# Fitting a helical minibinder to the strands of a zinc binding protein

A tyrosine, flanked on its strand by aspartates, offers an aromatic surface in an otherwise largely polar, acidic site. The site belongs to our target, a CXXC motif containing zinc binding protein from Gamasina mites. Every structure and every effect on binding described here comes from computation, and none has been measured.

Target sequence: MVKIALELNANLENLVHLEPADDSFVWYLKVKCGGCGEVNDNWVSVELESRQDIPGSRGDANLVIKCKLCSRTNTLDIITDSRKAYTTSEKSQKIIAFDCRGLELVDFDPRDGWVAKTEEGKVFDEVDLTEKEWTDYDEKKQQTVGVYEVKWSFKKL

Starting binder, 74 residues: QSPFLAFLWEHLRWLEANAEEPEDLETVRESRAVLEALQRQEETPENAKERRKIMVYVLRAQRRVYRRIKKAQQ

Predicted structure:
Amino acid sequence: MVKIALELNANLENLVHLEPADDSFVWYLKVKCGGCGEVNDNWVSVELESRQDIPGSRGDANLVIKCKLCSRTNTLDIITDSRKAYTTSEKSQKIIAFDCRGLELVDFDPRDGWVAKTEEGKVFDEVDLTEKEWTDYDEKKQQTVGVYEVKWSFKKL
Amino acid sequence: QSPFLAFLWEHLRWLEANAEEPEDLETVRESRAVLEALQRQEETPENAKERRKIMVYVLRAQRRVYRRIKKAQQ
Repeated sequence: MVKIALELNANLENLVHLEPADDSFVWYLKVKCGGCGEVNDNWVSVELESRQDIPGSRGDANLVIKCKLCSRTNTLDIITDSRKAYTTSEKSQKIIAFDCRGLELVDFDPRDGWVAKTEEGKVFDEVDLTEKEWTDYDEKKQQTVGVYEVKWSFKKL
Repeated sequence: QSPFLAFLWEHLRWLEANAEEPEDLETVRESRAVLEALQRQEETPENAKERRKIMVYVLRAQRRVYRRIKKAQQ
């Protein structure tokens, strides 16, 4: 069992927070079987509130996936209370952690469902990072807001 | 000239100088027409949504053109 953090790094223009909108946010991950090295063909979707039964067990996990090549059953859980808003513009910051059994995390796709906030408390709740950047306009402050150069990495805890 | 219009014109002028693809040139033409119309109007709560919409449209086009320029330089 391996605990892995996802670190985000982005340039925040006139924003102080970037985070998933709520607990229904979908984490899109590319995973690799730790037993045989087979990278899954598709992105996997992980949600905090989703539970999947583990075959041959009374347990469950947020994600249960059977390796297509070696038939090993692997699991992933979101670590409770590990989700943090990204606040450190241009610095890597852990924003969530996963408890992996038999999986390596090889990629992340941020997609949509993000929320950003200004220092004054204005909320932008339709932030889509599919293109790894997003921009909008704060009319009250008469200035651009944006998220740019979105990058990520995984770190063993 | 209002701070909103000054800001929008600055970004539109950059697009005019740098846009080359047909989609981006059309964005320039559309945005110029809307901006010229907005210049003749008072800035009111009733047209605030339209003003924000055109600003975001221009900002996102600027980012798209900027990314194309950067990619072409690699």

The tyrosine is target Y137. Binder F4 and F7, on helix 1, rest against it, as does M55 on helix 3. Arginines along helix 3 pair with target D136 and E133.

Each variant is compared with the baseline, the best design so far, and its replacements carry forward only when it becomes the new baseline. Replacements always refer to the binder.

## Helix 3 along the central strand

With R52Y and L59T, would the modelled binder hold the target more firmly? Both sit on helix 3, where R52 forms a salt bridge with target D136 and L59 grazes T135, D136, Y137 and T144.

Prediction: No, far less firmly. The binder can no longer be placed reliably. Tyrosine cannot supply arginine's positive charge, a plausible cause, though L59T may contribute.

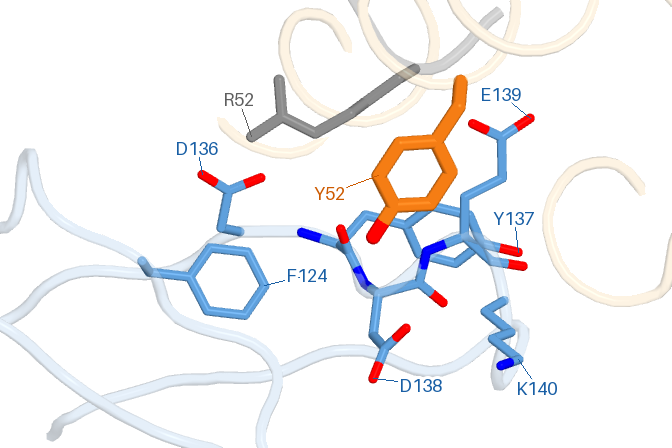
R52Y, laid onto the earlier pose near target D136 and Y137; close-ups show old side chains in gray, new ones in orange and target residues in blue. The close-ups each come from a single predicted structure, whose polar contacts are dashed; the text counts only contacts that most of the models share.

What is the net effect of F4Y, R51T, R52H and L59E? Binder F4 leans on target Y137, R51 brushes E139, R52 pairs with D136, and L59 lightly meets the central strand.

Prediction: A large loss in binding, with no trustworthy binding position. Removing arginines and adding a glutamate probably suits this acidic surface poorly, but no single replacement can be blamed.

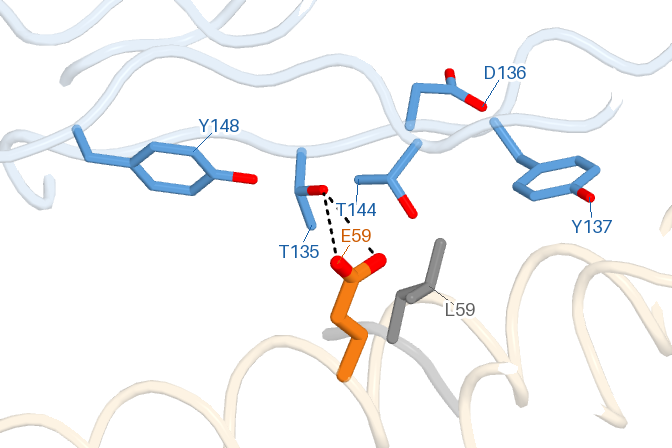
L59E beside target T135, D136, Y137 and T144.

True or false: F7K, A48N, L59W and R63K would cost predicted binding. Binder F7 lies against target Y137, A48 skims E139, L59 skims the strand, and R63 pairs with E133 while touching Y148.

Prediction: True, binding weakens. Binder K7 still meets Y137, N48 loses touch, W59 hydrogen-bonds to T135, and K63 pairs with E13 instead. Binder M55 leaves Y137, so poorer cover of that ring may outweigh the new contacts.

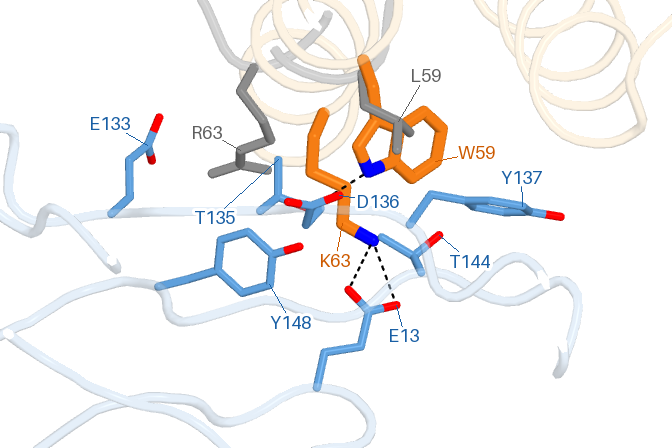
L59W and R63K among target E13, E133, T135 and Y148.

## The far end of helix 3

Would R63Y and Y66M give a firmer modelled hold? Binder R63 contacts target E133 and Y148, while Y66 has no lasting partner.

Prediction: Yes, a firmer hold, and this becomes the baseline. Binder Y63 nestles against Y148 and hydrogen-bonds to N11 and E149, while M66 stays clear. The binder resettles, bringing F7 against Q142 and T144. Tyrosine's ring and hydroxyl seem well matched to this spot, although the two replacements arrive together.

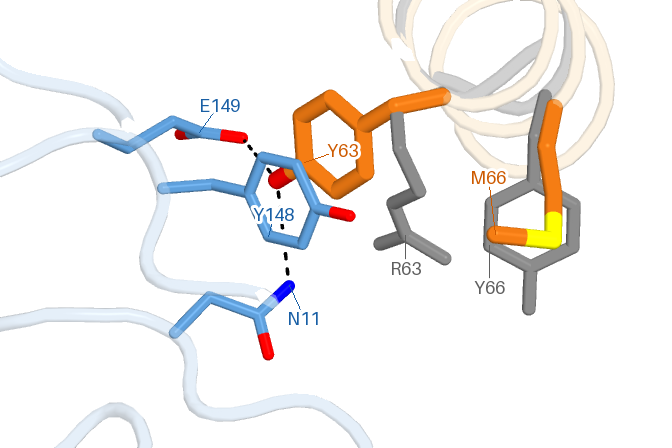
R63Y and Y66M with target N11, Y148 and E149, the old binder laid onto the new pose.

## Around Y137 and T144

What is the net effect of L59F? In this baseline, binder L59 rests on target T135 and T144.

Prediction: No net effect on binding, so leucine stays. The ring also reaches D136 and Y137, but broader contact brings no clear benefit here.

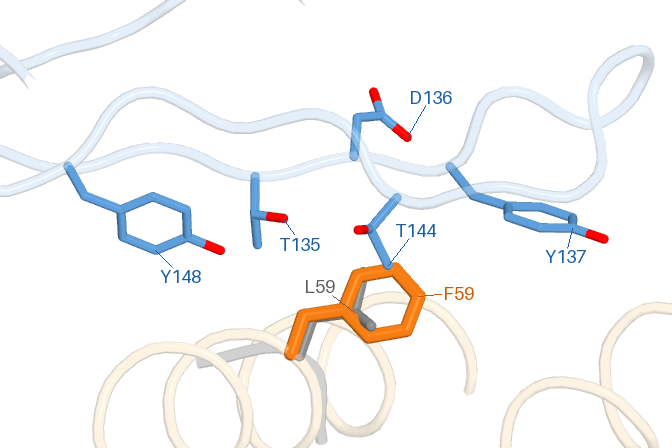
L59F across target T135, D136, Y137 and T144.

True or false: F7Y and L59A would cost predicted binding. Binder F7 spans target Y137, Q142, Q143 and T144, and L59 covers T135 and T144.

Prediction: False; binding is about the same, and the baseline stands. Binder Y7 keeps most of the ring contacts and hydrogen-bonds to T144, while A59 hardly reaches the target. Binder M55 loses its contacts, but R52 adds bonds to E139 and the Y137 backbone. Gains and losses may cancel.

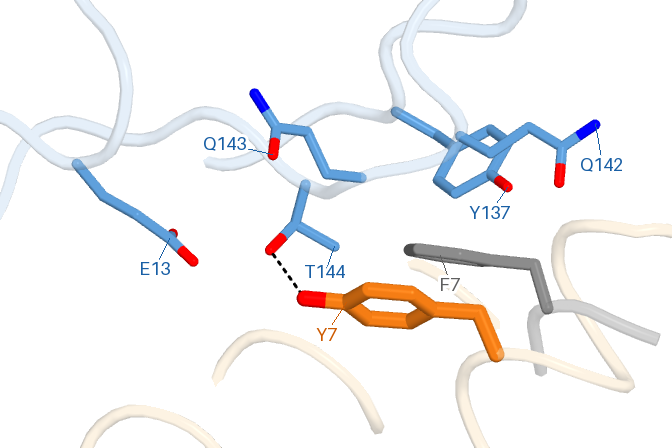
F7Y near target Y137, Q142, Q143 and T144.

Would F4W tighten the modelled grip? Binder F4 sits against target Y137.

Prediction: No, the grip loosens. Tryptophan touches the same tyrosine and finds no further partner. Its bulk may fit less well, but the contacts do not explain the loss.

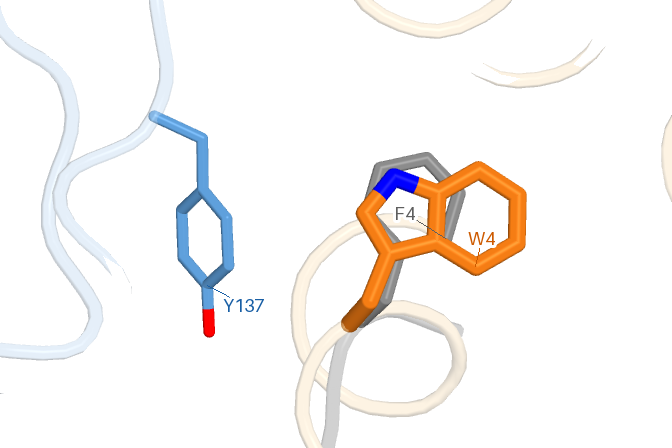
F4W beside target Y137.

What is the net effect of F7M? Binder F7 lies across target Y137 and the stretch from Q142 to T144.

Prediction: A net loss in binding. Methionine keeps only Y137. A flat ring, whether phenylalanine or tyrosine, apparently spans these neighboring strands better than a flexible chain does.

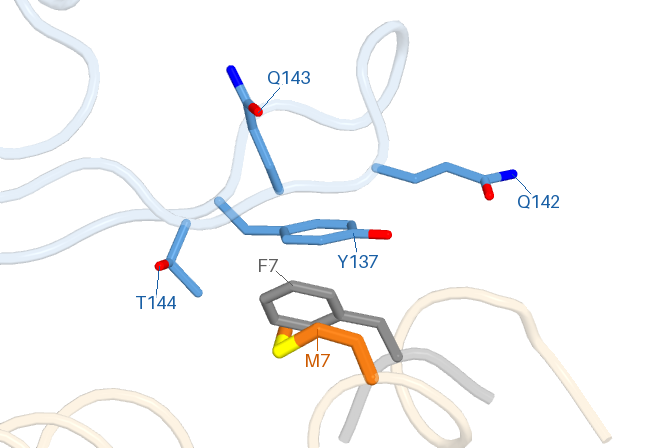
F7M with target Y137, Q142, Q143 and T144.

## The face of helix 3

True or false: Q62R would cost predicted binding. Binder Q62 makes no persistent contact with the target.

Prediction: False; it gains binding and becomes the baseline. Binder R62 forms a salt bridge with target E13 and lies against T144. Arginine's length and charge probably let it use a carboxylate that glutamine leaves unpaired.

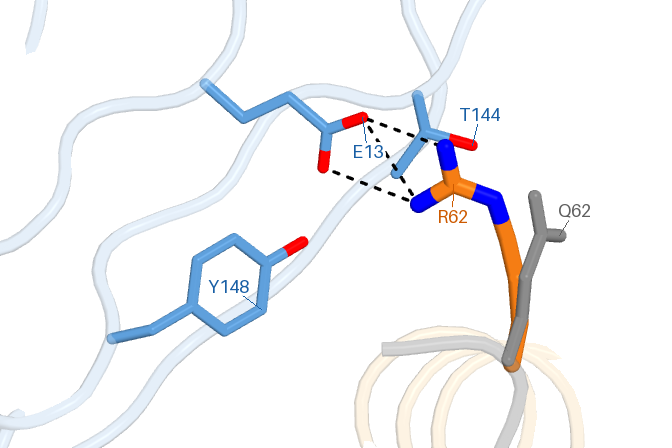
Q62R near target E13, T144 and Y148.

With M55K, would the modelled binder hold on more firmly? Binder M55 presses against target D136 and Y137.

Prediction: No, far less firmly. Binder K55 gains a salt bridge with D136 but leaves Y137. Binder F4 also loses Y137, and F7 loses Q142 and T144. The charge seems to disrupt the nonpolar cluster around the tyrosine, which a salt bridge does not repay.

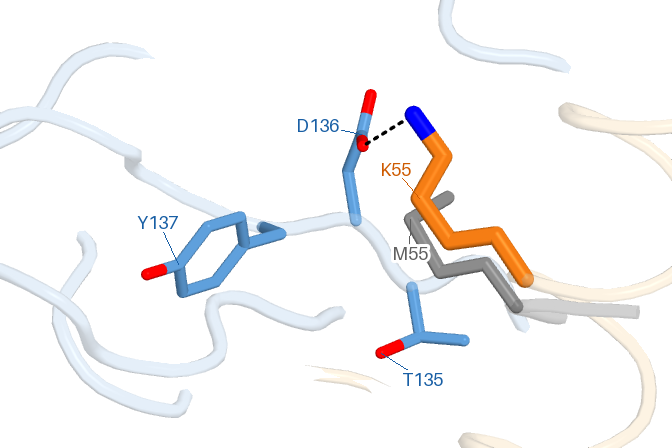
M55K beside target T135, D136 and Y137.

What is the net effect of M55Y and L59H? Binder M55 covers target D136 and Y137, and L59, a helical turn away, covers T135 and T144.

Prediction: A large loss in binding. Both new residues hydrogen-bond to T144, and Y55 also bonds to the D136 backbone while keeping methionine's contacts. The contacts give no clear explanation; crowding or burial of polar groups is possible.

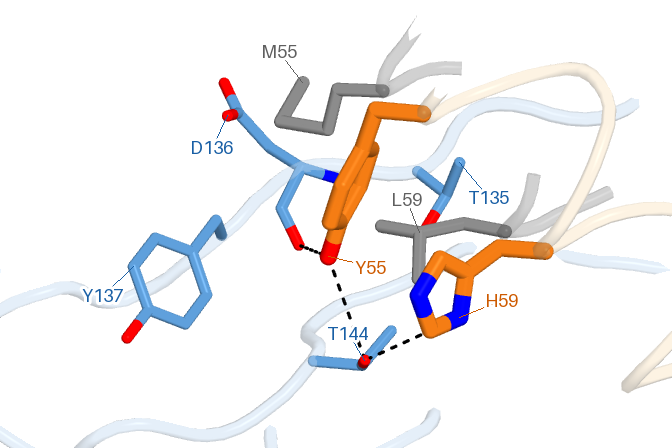
M55Y and L59H with target T135, D136, Y137 and T144.

## The acidic rim and its neighbors

True or false: H11N, M55V, R60G and Y63W would cost predicted binding. Binder H11, on helix 1, grazes target T144, and M55 meets D136 and Y137. Binder R60 pairs with E131 and E133, and Y63 bonds to N11 and E149.

Prediction: True, much binding is lost. Binder N11 loses touch, V55 scarcely reaches Y137, and G60 gives up the salt bridges. Binder W63 stays against Y148 without tyrosine's hydrogen bonds. Any of these could matter, as could glycine's tendency to destabilize a helix.

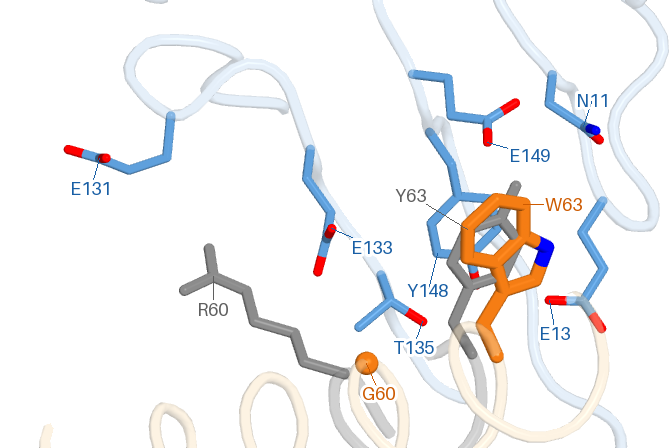
Y63W and R60G near target N11, E131, E133, Y148 and E149.

Would M55L and R67H make the modelled hold firmer? Binder M55 touches target D136 and Y137, and R67 forms a salt bridge with E149.

Prediction: No, the hold weakens. Leucine keeps Y137 but not D136, and the shorter, mostly neutral histidine only brushes E149. Either lost contact might be responsible.

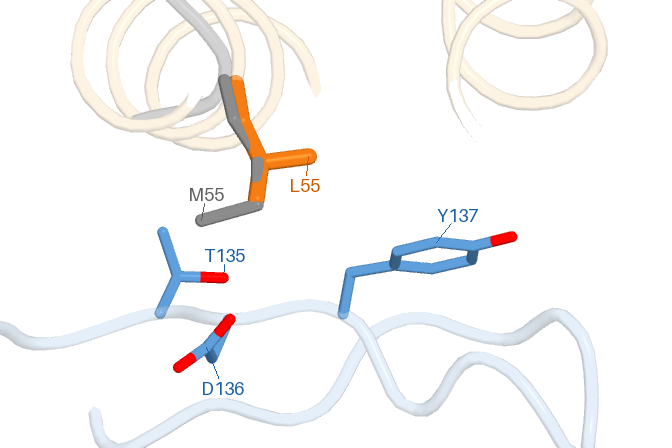
M55L beside target T135, D136 and Y137.

What is the net effect of H11L, R52V, R60Q and Y63F? Binder H11 skims target T144, R52 pairs with D136, R60 pairs with E131 and E133, and Y63 bonds to N11 and E149.

Prediction: A large loss in binding, leaving no dependable model of the complex. Stripping away the arginine charges and the tyrosine hydroxyl together probably removes too many polar anchors.

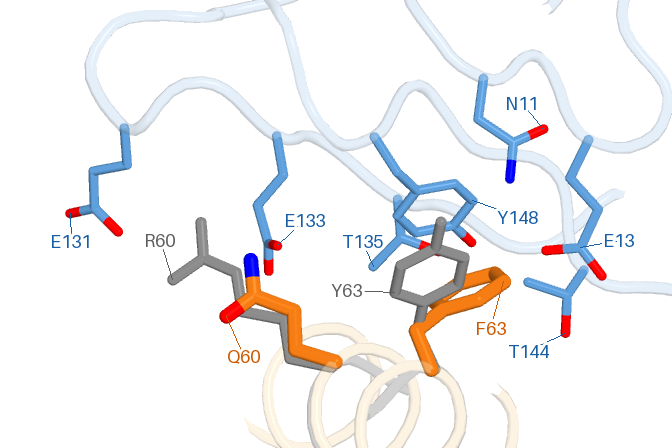
Y63F and R60Q, laid onto the earlier pose near target N11, E131, E133 and Y148.

True or false: Y63R, which restores the starting residue, would cost predicted binding. Binder Y63 lies against target Y148 and hydrogen-bonds to N11 and E149.

Prediction: True, and the loss is large. Arginine still touches Y148 but pairs with E133, and the binder moves, drawing F7 off Q142 and Q143. This lone replacement shows that tyrosine matters here, probably by setting the position of the whole binder.

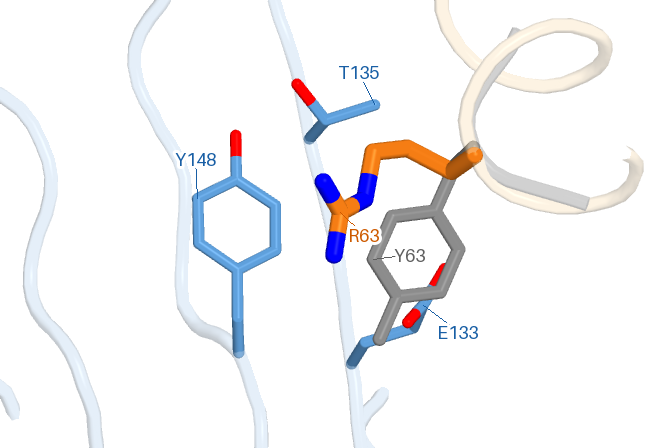
Y63R with target E133, T135 and Y148, the old binder laid onto the new pose.

## The middle of the interface

With F4M, V56W, L59F and R67L, would the modelled binder hold on more firmly? Binder F4 meets target Y137, V56 grazes T135, L59 rests on T135 and T144, and R67 pairs with E149.

Prediction: No, far less firmly. Binder M4 keeps Y137, W56 leans on T135 and F59 spreads along the strand, but M55 leaves Y137 and L67 cannot form the salt bridge. L59F is harmless alone in an earlier baseline, so suspicion falls mainly on the other replacements.

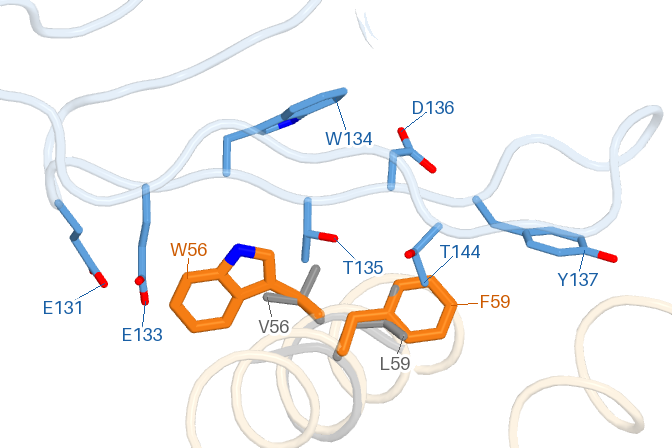
L59F and V56W near target T135, D136, Y137 and T144.

What is the net effect of H11Q, V58I, L59F and R68A? Binder H11 brushes target T144 and L59 touches T135 and T144, while V58 and R68 have no regular partner.

Prediction: A net gain in binding, giving a new baseline. Among the new residues only F59 keeps contact, adding D136 and Y137. Binder V56 settles onto T135, and R62 hydrogen-bonds to T144. Since L59F alone is neutral before R62 arrives, the gain may depend on that arginine or on the accompanying replacements.

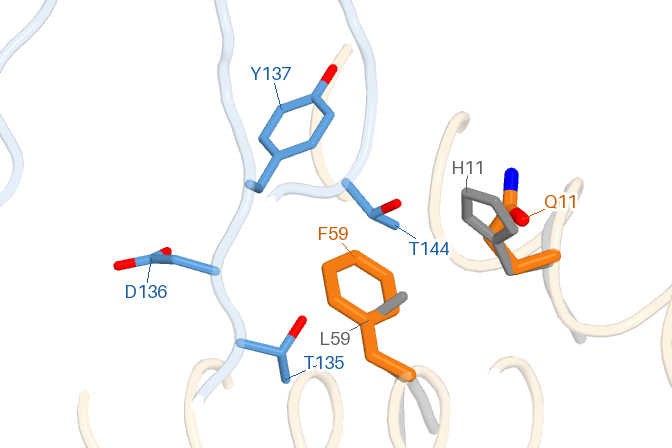
L59F and H11Q with target T135, D136, Y137 and T144.

True or false: P3L and F59M would cost predicted binding. Binder P3, on helix 1, skims target Y137 and Q142, and F59 covers T135 through Y137 as well as T144.

Prediction: True, binding weakens. Binder L3 is as peripheral as proline, M59 keeps only T135 and T144, and R62 loses its hydrogen bond. The ring may support its neighbors in this baseline, though P3L could share the blame.

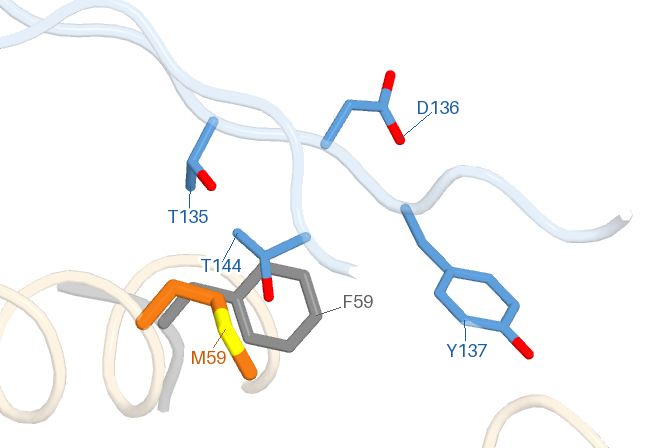
F59M beside target T135, D136, Y137 and T144.

## What this target wants

The best design carries H11Q, V58I, L59F, Q62R, R63Y, Y66M and R68A. It is predicted to bind far better than the start, with a confidently modelled interface.

Final binder: QSPFLAFLWEQLRWLEANAEEPEDLETVRESRAVLEALQRQEETPENAKERRKIMVYIFRARYRVMRAIKKAQQ

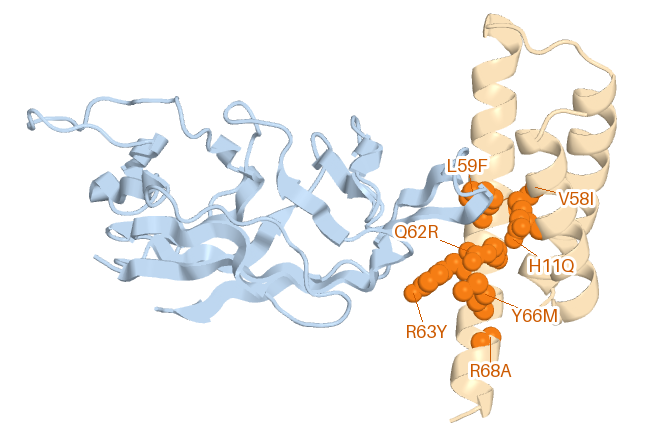
The final complex, with the target in pale blue, the binder in pale orange and side chains that differ from the start as orange spheres.

The predictions favor a nonpolar cluster around target Y137: phenylalanine at binder position 4, an aromatic ring at 7 that also reaches T144, and methionine at 55. Position 59 is more forgiving, with phenylalanine in the best design. At 63 they favor tyrosine, which lies against target Y148 and hydrogen-bonds to N11 and E149.

Around these, they favor arginines facing the target's acids: binder R62 with E13, R52 with D136, R60 with E131 and E133, and R67 with E149. Only R62 is tested alone, so the case for the others is less direct.

They argue against tryptophan at 4, methionine at 7 and removing several arginines at once. They also argue against adding positive charge indiscriminately: lysine at 55 and arginine at 63 each gain a salt bridge, yet sharply reduce predicted binding.